Nanobody mutations at the surface of HutX

The target is HutX, a cytosolic carrier protein of heme utilization from Pasteurellaceae. The site spans helices near both ends of the chain shown, a short helix between them, and neighbouring strands and loops.

Target sequence: MHTLKQQIADYIAQNPLSITLEMAEHFQQPEGNILCALPEEFVRIFSAERAVEIMTEISEWGTFTTIIEKEGSIFEIKDRFPTGMVGRGYYNLNMKDNEGTLHGHLKLSNLAQIAFVSLPFRGKESYNIAFIANNGQTIFKVYLGRDEQRQLFPHQVEKFKQFI

Starting nanobody: QVQLQESGGGLVQAGGSLRLSCTTSGFTSGIWIMSWFRQAPGEEREFVGAISTKDGITYYADSVKGRFTISRDNAKNTFYLQMNSLKTEDTAVYYCAAIVLNRGEYTARLYWGQGTQVTVSS

A model of the two together, with the target as the first chain:
């Protein structure tokens, strides 16, 4: 009998082009459970207490691709991650930017963990920051952005790797 | 600078054997998984097998289990695919692919070789 962590490592070896949403379906697990069980070389886990710190930090990094998955539907936002303000138990995104970017309210009490994920996406070098709910579902993921030549921004990769 | 180079392909009759090599160079970080894939004309790339360098565990597609064996020679920086009891349906371009992890840099990359042709005639 193998742990979920070992099962995921075996799956990646056989399916190196797979993505974590496909693994979630395959293993019948919330995506956040997949992320937390990745080999430790692929993932760093941070406490939800650091959520506002992380969101404030990445708002300065430039353009991302933010992914929201709900019931198999995938929404992508290619823009800077907005600034926000804490109020009434939410991190209120884009309250003062007024740039037509992602707007909304992130319920802070529903966050369990934040994962910094270093896992190729369909064979390409890729990095994301995943916000994981108390029930193990991914609320959203913030993928490091790419320029017009589809190359990762070096400054974002450096900041991602240095975050501690 | 990082390179994977396959060799050992060729023409072989059904029932025969071939050994493919995947020579690695320029890897300053360790290879975590070395995989073999194959692609027949007009088809998608298909998993053949893999070896985990950390524990030596091997994985094989059902279509090749018992016929193909993956091994490595660390002194030569080379991974092998021994293919026995070859069938005409094994005809394909064979690729090696490396998943490289650098824990200290939180980097994960997938590299592909250029491929080597294997043709199995009846």
């Amino acid at each position: 009998m193998h742990t979920l962590k070992q099962q995921i490592a075996d799956y990646i070896a056989q399916n190196p082009l797979s993505i974590t949403l496909e693994m979630a379906e395959h293993f019948q697990q919330p995506e956040g459970n997949i992320l937390c069980a990745l080999p430790e070389e692929f993932v760093r886990i941070f406490s939800a207490e650091r959520a506002v710190e992380i969101m404030t930090e990445i708002s300065e990094w430039g353009t991302f691709t933010t992914i929201i998955e709900k019931e198999g539907s995938i929404f992508e936002i290619k823009d800077r991650f907005p600034t926000g303000m804490v109020g009434r138990g939410y991190y209120n995104l884009n309250m003062k930017d007024n740039e037509g970017t992602l707007h909304g309210h992130l319920k802070l009490s529903n966050l369990a963990q934040i994962a910094f994920v270093s896992l190729p996406f369909r064979g390409k070098e890729s990095y994301n920051i995943a916000f994981i709910a108390n029930n193990g579902q991914t609320i959203f993921k913030v993928y490091l952005g790419r320029d017009e030549q589809r190359q990762l921004f070096p400054h974002q990769v450096e900041k991602f790797k240095q975050f501690i | 600078q990082v390179q994977l180079q396959e060799s050992g392909g060729g023409l072989v009759q059904a029932g025969g054997s071939l050994r493919l090599s995947c020579t690695t160079s320029g890897f300053t970080s360790g290879i975590w998984i070395m995989s073999w894939f194959r692609q027949a004309p007009g088809e998608e790339r298909e998993f053949v097998g893999a070896i985990s360098t950390k524990d030596g565990i091997t994985y094989y597609a059902d279509s090749v289990k018992g016929r193909f064996t993956i091994s490595r020679d660390n002194a030569k920086n080379t991974f092998y695919l021994q293919m026995n009891s070859l069938k005409t349906e094994d005809t394909a371009v064979y690729y090696c692919a490396a998943i490289v992890l650098n824990r200290g840099e939180y980097t994960a990359r997938l590299y592909w070789g250029q491929g080597t042709q294997v043709t199995v005639s009846s």

Every structure and every verdict on binding here comes from prediction, not measurement. Residues are numbered sequentially along each chain, not by an antibody scheme. Each mutant is compared with the parent sequence, meaning the best design up to that point.

1. What happens with L to D at position 110? This CDR3 leucine rests against the target's loop residues P16 and G123. The mutant comes out far behind in the prediction, and L110 stays. No reliable pose emerges, but the likely cost is placing a charge against proline and glycine, whose side chains offer nothing to balance it.

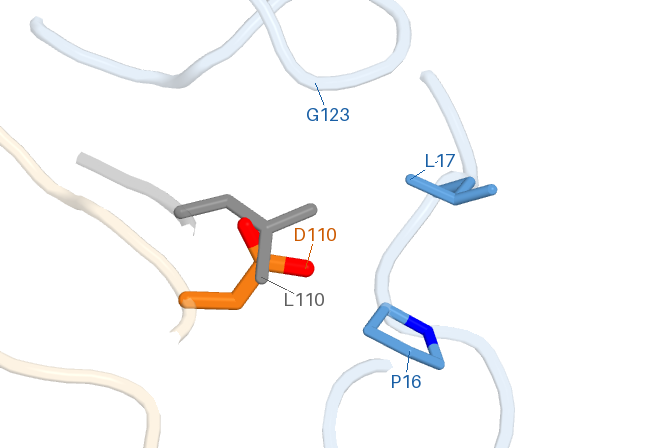
L to D at position 110 beside target P16, L17 and G123, with the old side chain gray, the new one orange and the target's residues blue. Here and below, any dashes link polar atoms that lie close in one sampled model; a bond that most other predictions lack is treated as absent in the text.

2. How does R to Y at position 103 fare? The arginine, in CDR3, lies against target E40 and E41. The prediction puts the mutant about level with the parent sequence, which is kept. The tyrosine finds no lasting contact, which suggests that the arginine adds little here despite its acidic neighbours.

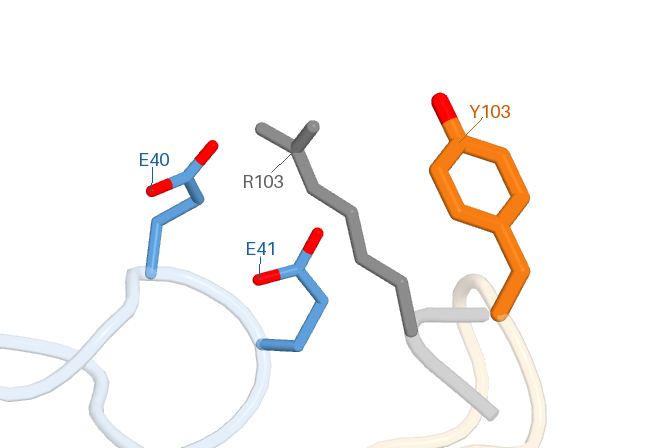
R to Y at position 103, with target E40 and E41.

3. What follows from W to L at position 32? The CDR1 tryptophan covers target A9, I12, P39 and F42. This mutant falls far behind in the prediction and is dropped. It cannot be placed on the target with confidence. Leucine is also hydrophobic, but is probably too small to span the patch that the broad indole ring covers.

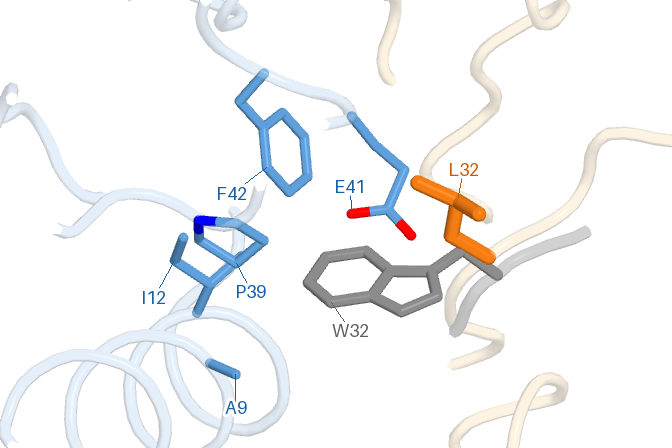
W to L at position 32, with target A9, I12, P39, E41 and F42.

4. What does I to S at position 99 do? The isoleucine, early in CDR3, touches target P16. In the prediction the mutant comes out behind, so the parent sequence stands. Its pose is uncertain, though a small polar serine plausibly leaves a gap beside the nonpolar proline ring.

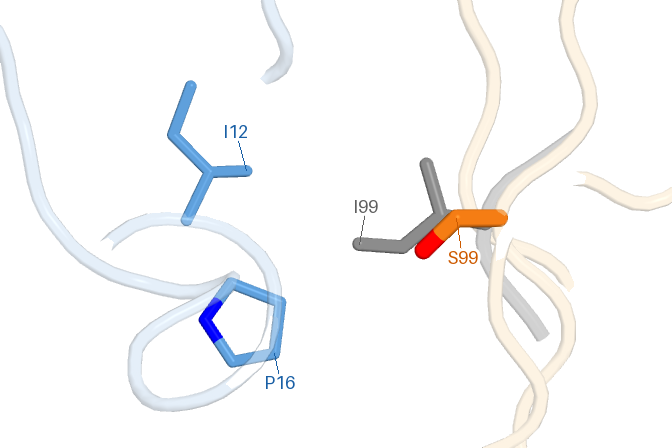
I to S at position 99, with target I12 and P16.

5. What is the effect of Y to F at position 106? This CDR3 tyrosine leans on target R44, and its backbone hydrogen-bonds to target S118. The mutant comes out far ahead in the prediction and becomes the parent sequence. Phenylalanine keeps the backbone bond and nestles among target F42, V43, R44, F116, S118 and F160. Elsewhere, binder K54 gains a salt bridge to target E41. Removing the hydroxyl probably lets the ring settle into a largely nonpolar pocket, where a polar group is costly to bury.

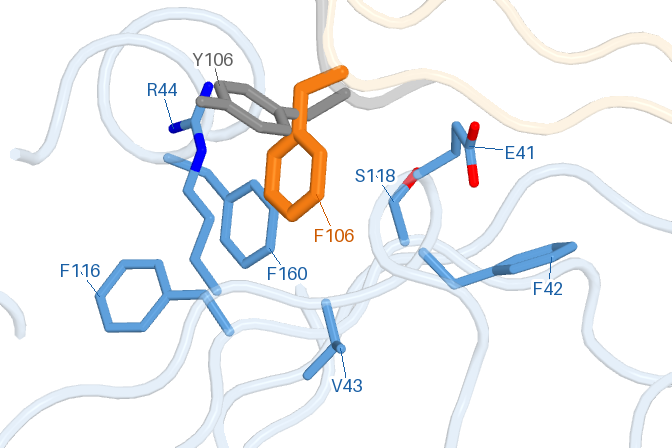
Y to F at position 106, with target F42, V43, R44, F116, S118 and F160.

6. How about F to E at position 106? The phenylalanine fills the pocket lined by target F42, F116 and F160, with R44 alongside. The prediction leaves this mutant far behind, and F106 is retained. The glutamate only grazes target K161. Binder L101 and A108 lose target F42, and binder R109 loses its salt bridge to target E125, while binder A50, I99 and T107 pick up target A13, F42 and E125, respectively. A carboxylate seems unable to occupy the pocket, even with basic residues nearby.

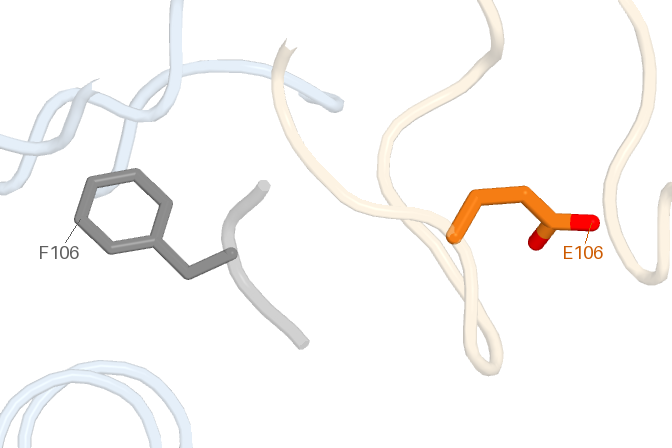
F to E at position 106, with the old binder laid onto the new pose and no target residue near enough to draw.

7. Where does L to Q at position 110 lead? In the current parent sequence, the leucine touches target G123. The mutant lands far behind in the prediction and is set aside. There is no dependable pose to inspect. Since neutral glutamine fares poorly, as aspartate does, the trouble is probably polarity rather than charge alone.

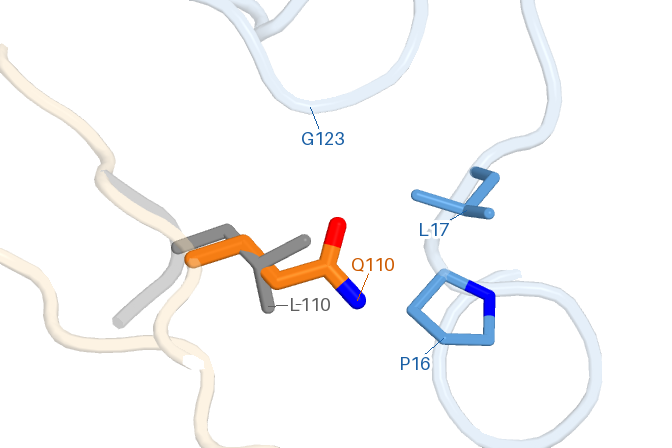
L to Q at position 110, with target P16, L17 and G123.

8. What comes of pairing I to L at position 99 with R to M at position 109? In CDR3, the isoleucine meets target P16 and the arginine forms a salt bridge with target E125. Together they come out ahead in the prediction, and both mutations are carried forward. Binder L99 now touches target P120, binder M109 lies along target E125, and binder K54 loses its salt bridge to target E41. Better nonpolar packing may outweigh the lost charge pairs, but neither mutation can be credited separately.

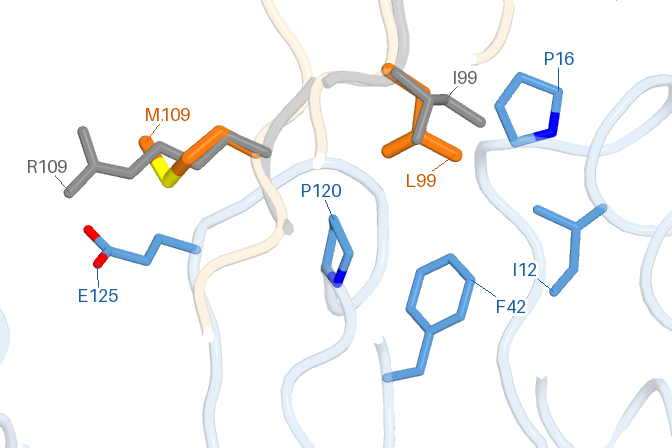
I to L at position 99 and R to M at position 109, with target I12, P16, F42, P120 and E125.

9. How does I to A at position 33 turn out? This CDR1 isoleucine sits against A13 in the target's first helix. The prediction places the mutant ahead, and it becomes the parent sequence. Alanine keeps that contact, and binder W32 now reaches target A13 too. Binder L110 gains target L17, and binder E105 forms a salt bridge with target K161, while the one from binder R103 to target E40 is lost. The smaller side chain may let the loop sit closer to the helix.

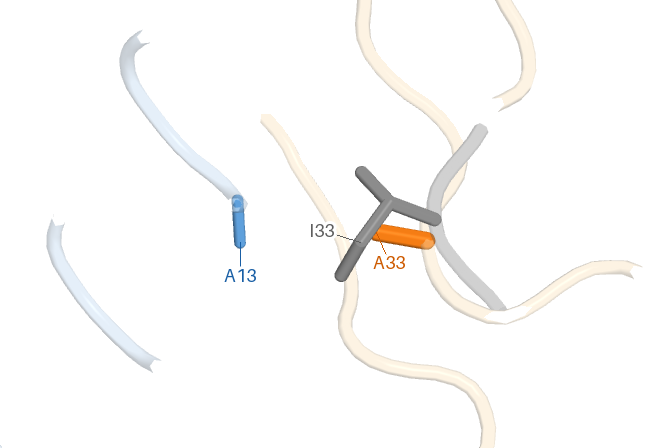
I to A at position 33, with target A13.

10. What happens with L to D at position 101? The CDR3 leucine contacts target E41 and F42. This mutant finishes far behind in the prediction, leaving the parent sequence unchanged. No trustworthy pose is found. Aspartate would bring a negative charge next to a glutamate and an aromatic ring, so repulsion and the cost of shedding water are both plausible causes.

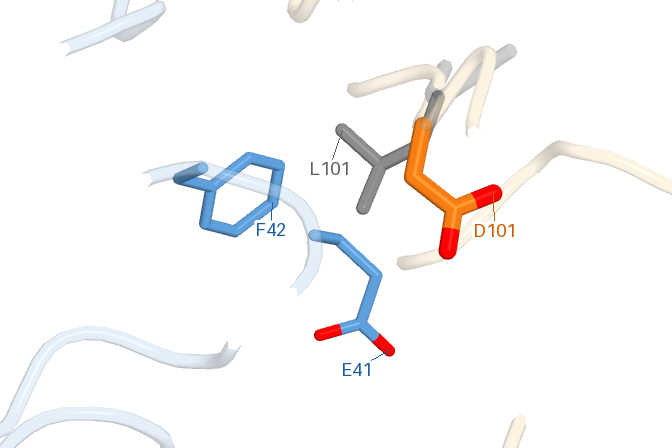
L to D at position 101, with target E41 and F42.

11. What about Y to K at position 59 together with F to E at position 106? The CDR2 tyrosine hydrogen-bonds to target D10 and lies across D10, A13 and Q14, while the phenylalanine occupies its pocket. The pair comes out far behind in the prediction, and neither is kept. The model cannot settle on a pose. Glutamate at position 106 could explain the result, given its showing alone in mutant 6, so the lysine's effect is unknown.

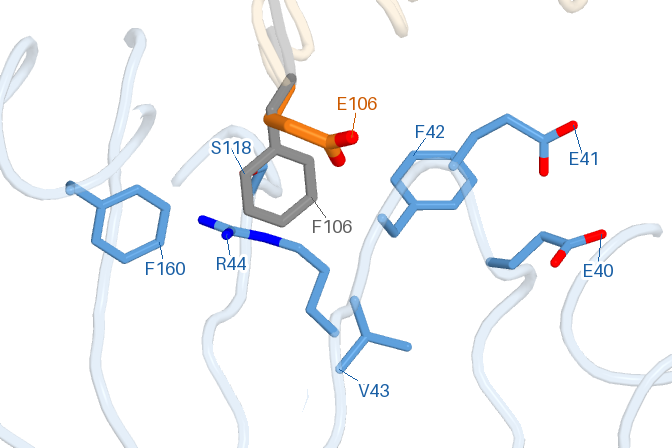
F to E at position 106, with target F42, V43, R44, S118 and F160 among the residues drawn.

12. What does F to L at position 106 bring? The ring touches target F42, V43, R44, F116, S118 and F160. In the prediction the mutant trails far behind, so F106 stays. Leucine keeps the backbone bond to target S118 and touches target R44 and K161, but loses the aromatic partners. Binder R103 shifts from target E41 to E40, and binder E105 trades its salt bridge with target K161 for a backbone hydrogen bond. The pocket apparently needs the reach and flat shape of a ring as well as hydrophobicity.

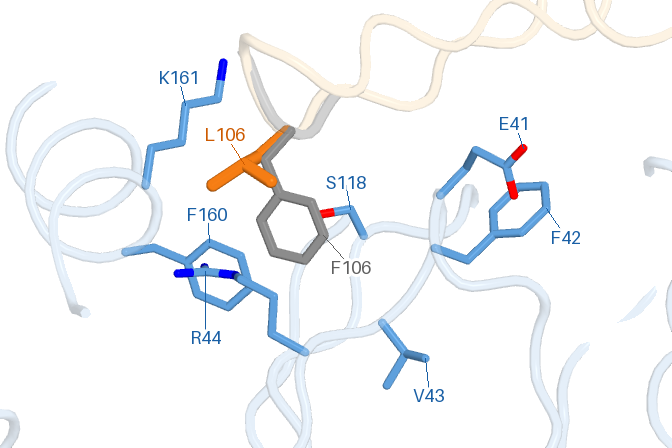
F to L at position 106, with target F42, V43, R44, S118, F160 and K161.

13. How does S to K at position 52 compare? This CDR2 serine has no consistent contact with the target. The mutant comes out roughly even in the prediction, and the serine is kept. Lysine forms a salt bridge with target D10 and touches target A13, but binder R103 loses its packing and salt bridge with target E41. The changes may cancel, or exposed charge pairs may simply be worth little here.

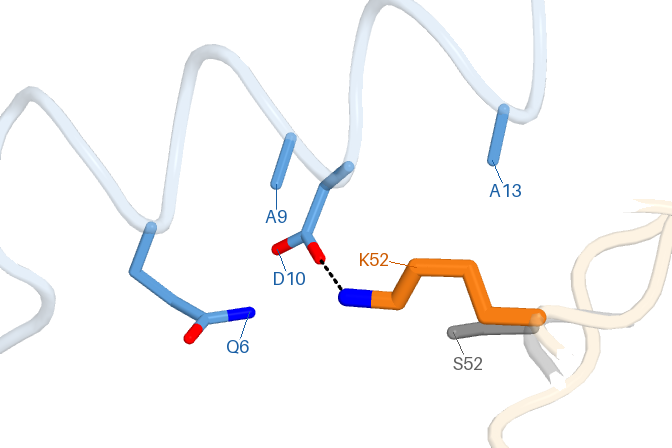
S to K at position 52, with target Q6, A9, D10 and A13.

14. What results from D to N at position 55 plus F to L at position 106? The CDR2 aspartate only brushes target Q6, while the phenylalanine sits among the target's aromatic residues. The prediction puts this mutant far behind, and both mutations are dropped. Asparagine likewise just skims target Q6, and leucine again meets target R44 and K161. Binder R103 and E105 lose their salt bridges to target E41 and K161, and binder A108 loses its backbone bond to target S118. The resemblance to mutant 12 points to the leucine as the likely cause.

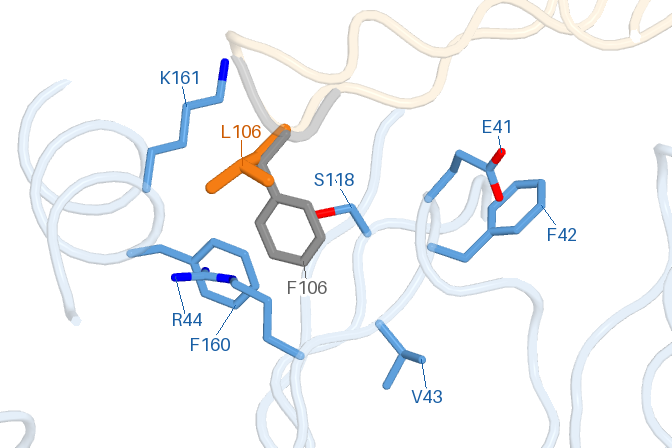
F to L at position 106 in the double mutant, with target F42, V43, R44, S118, F160 and K161.

15. What is the effect of L to T at position 101? The leucine lies against target E41 and F42. The mutant comes out ahead in the prediction, and the threonine is kept. It holds both contacts, while binder W32 gains target P39 and E41. A compact, uncharged side chain may give the tryptophan more room without the repulsion expected of aspartate.

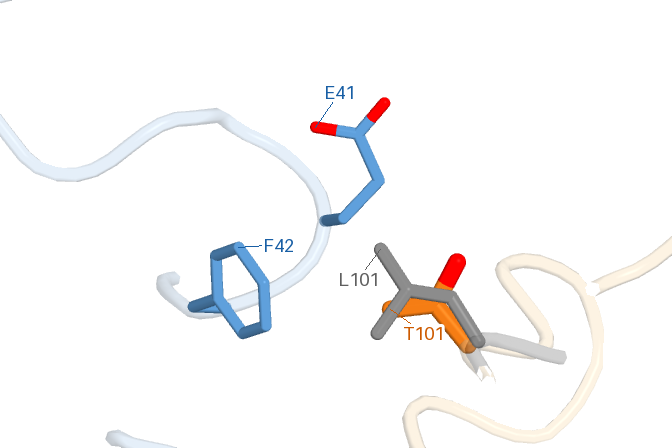
L to T at position 101, with target E41 and F42.

Mutant 15 is the best design overall, far ahead of the starting nanobody in the prediction and with a confidently modelled interface. It carries I to A at position 33, I to L at position 99, L to T at position 101, Y to F at position 106 and R to M at position 109.

Final sequence: QVQLQESGGGLVQAGGSLRLSCTTSGFTSGIWAMSWFRQAPGEEREFVGAISTKDGITYYADSVKGRFTISRDNAKNTFYLQMNSLKTEDTAVYYCAALVTNRGEFTAMLYWGQGTQVTVSS

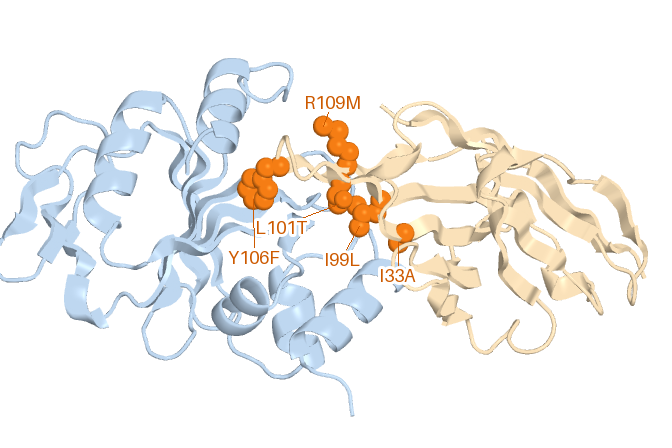
The whole final complex, with the target pale blue, the binder pale orange and the side chains that differ from the start as orange spheres.

Against HutX, the predictions favor a binder anchored by nonpolar side chains. Position 106 wants phenylalanine in the pocket around target F42, F116 and F160, where tyrosine, leucine and glutamate all do much worse. Position 32 favors a broad tryptophan across target A9, I12 and F42, and position 110 favors leucine against the loops bearing target P16 and G123.

Around these anchors, the predictions prefer small, uncharged residues: alanine at binder position 33 and threonine at 101. Position 99 appears to need a hydrophobic side chain, although leucine there is supported only together with methionine at 109. Binder F37, F47 and Y59 also meet the target's first helix and the loop after it, but their individual worth is untested.

Salt bridges are a poor guide to predicted binding here, and lysine at position 52 adds one without clear benefit. The changes to avoid are acidic residues at binder positions 101, 106 and 110, polar ones at 99 and 110, and leucine in place of the rings at 32 and 106.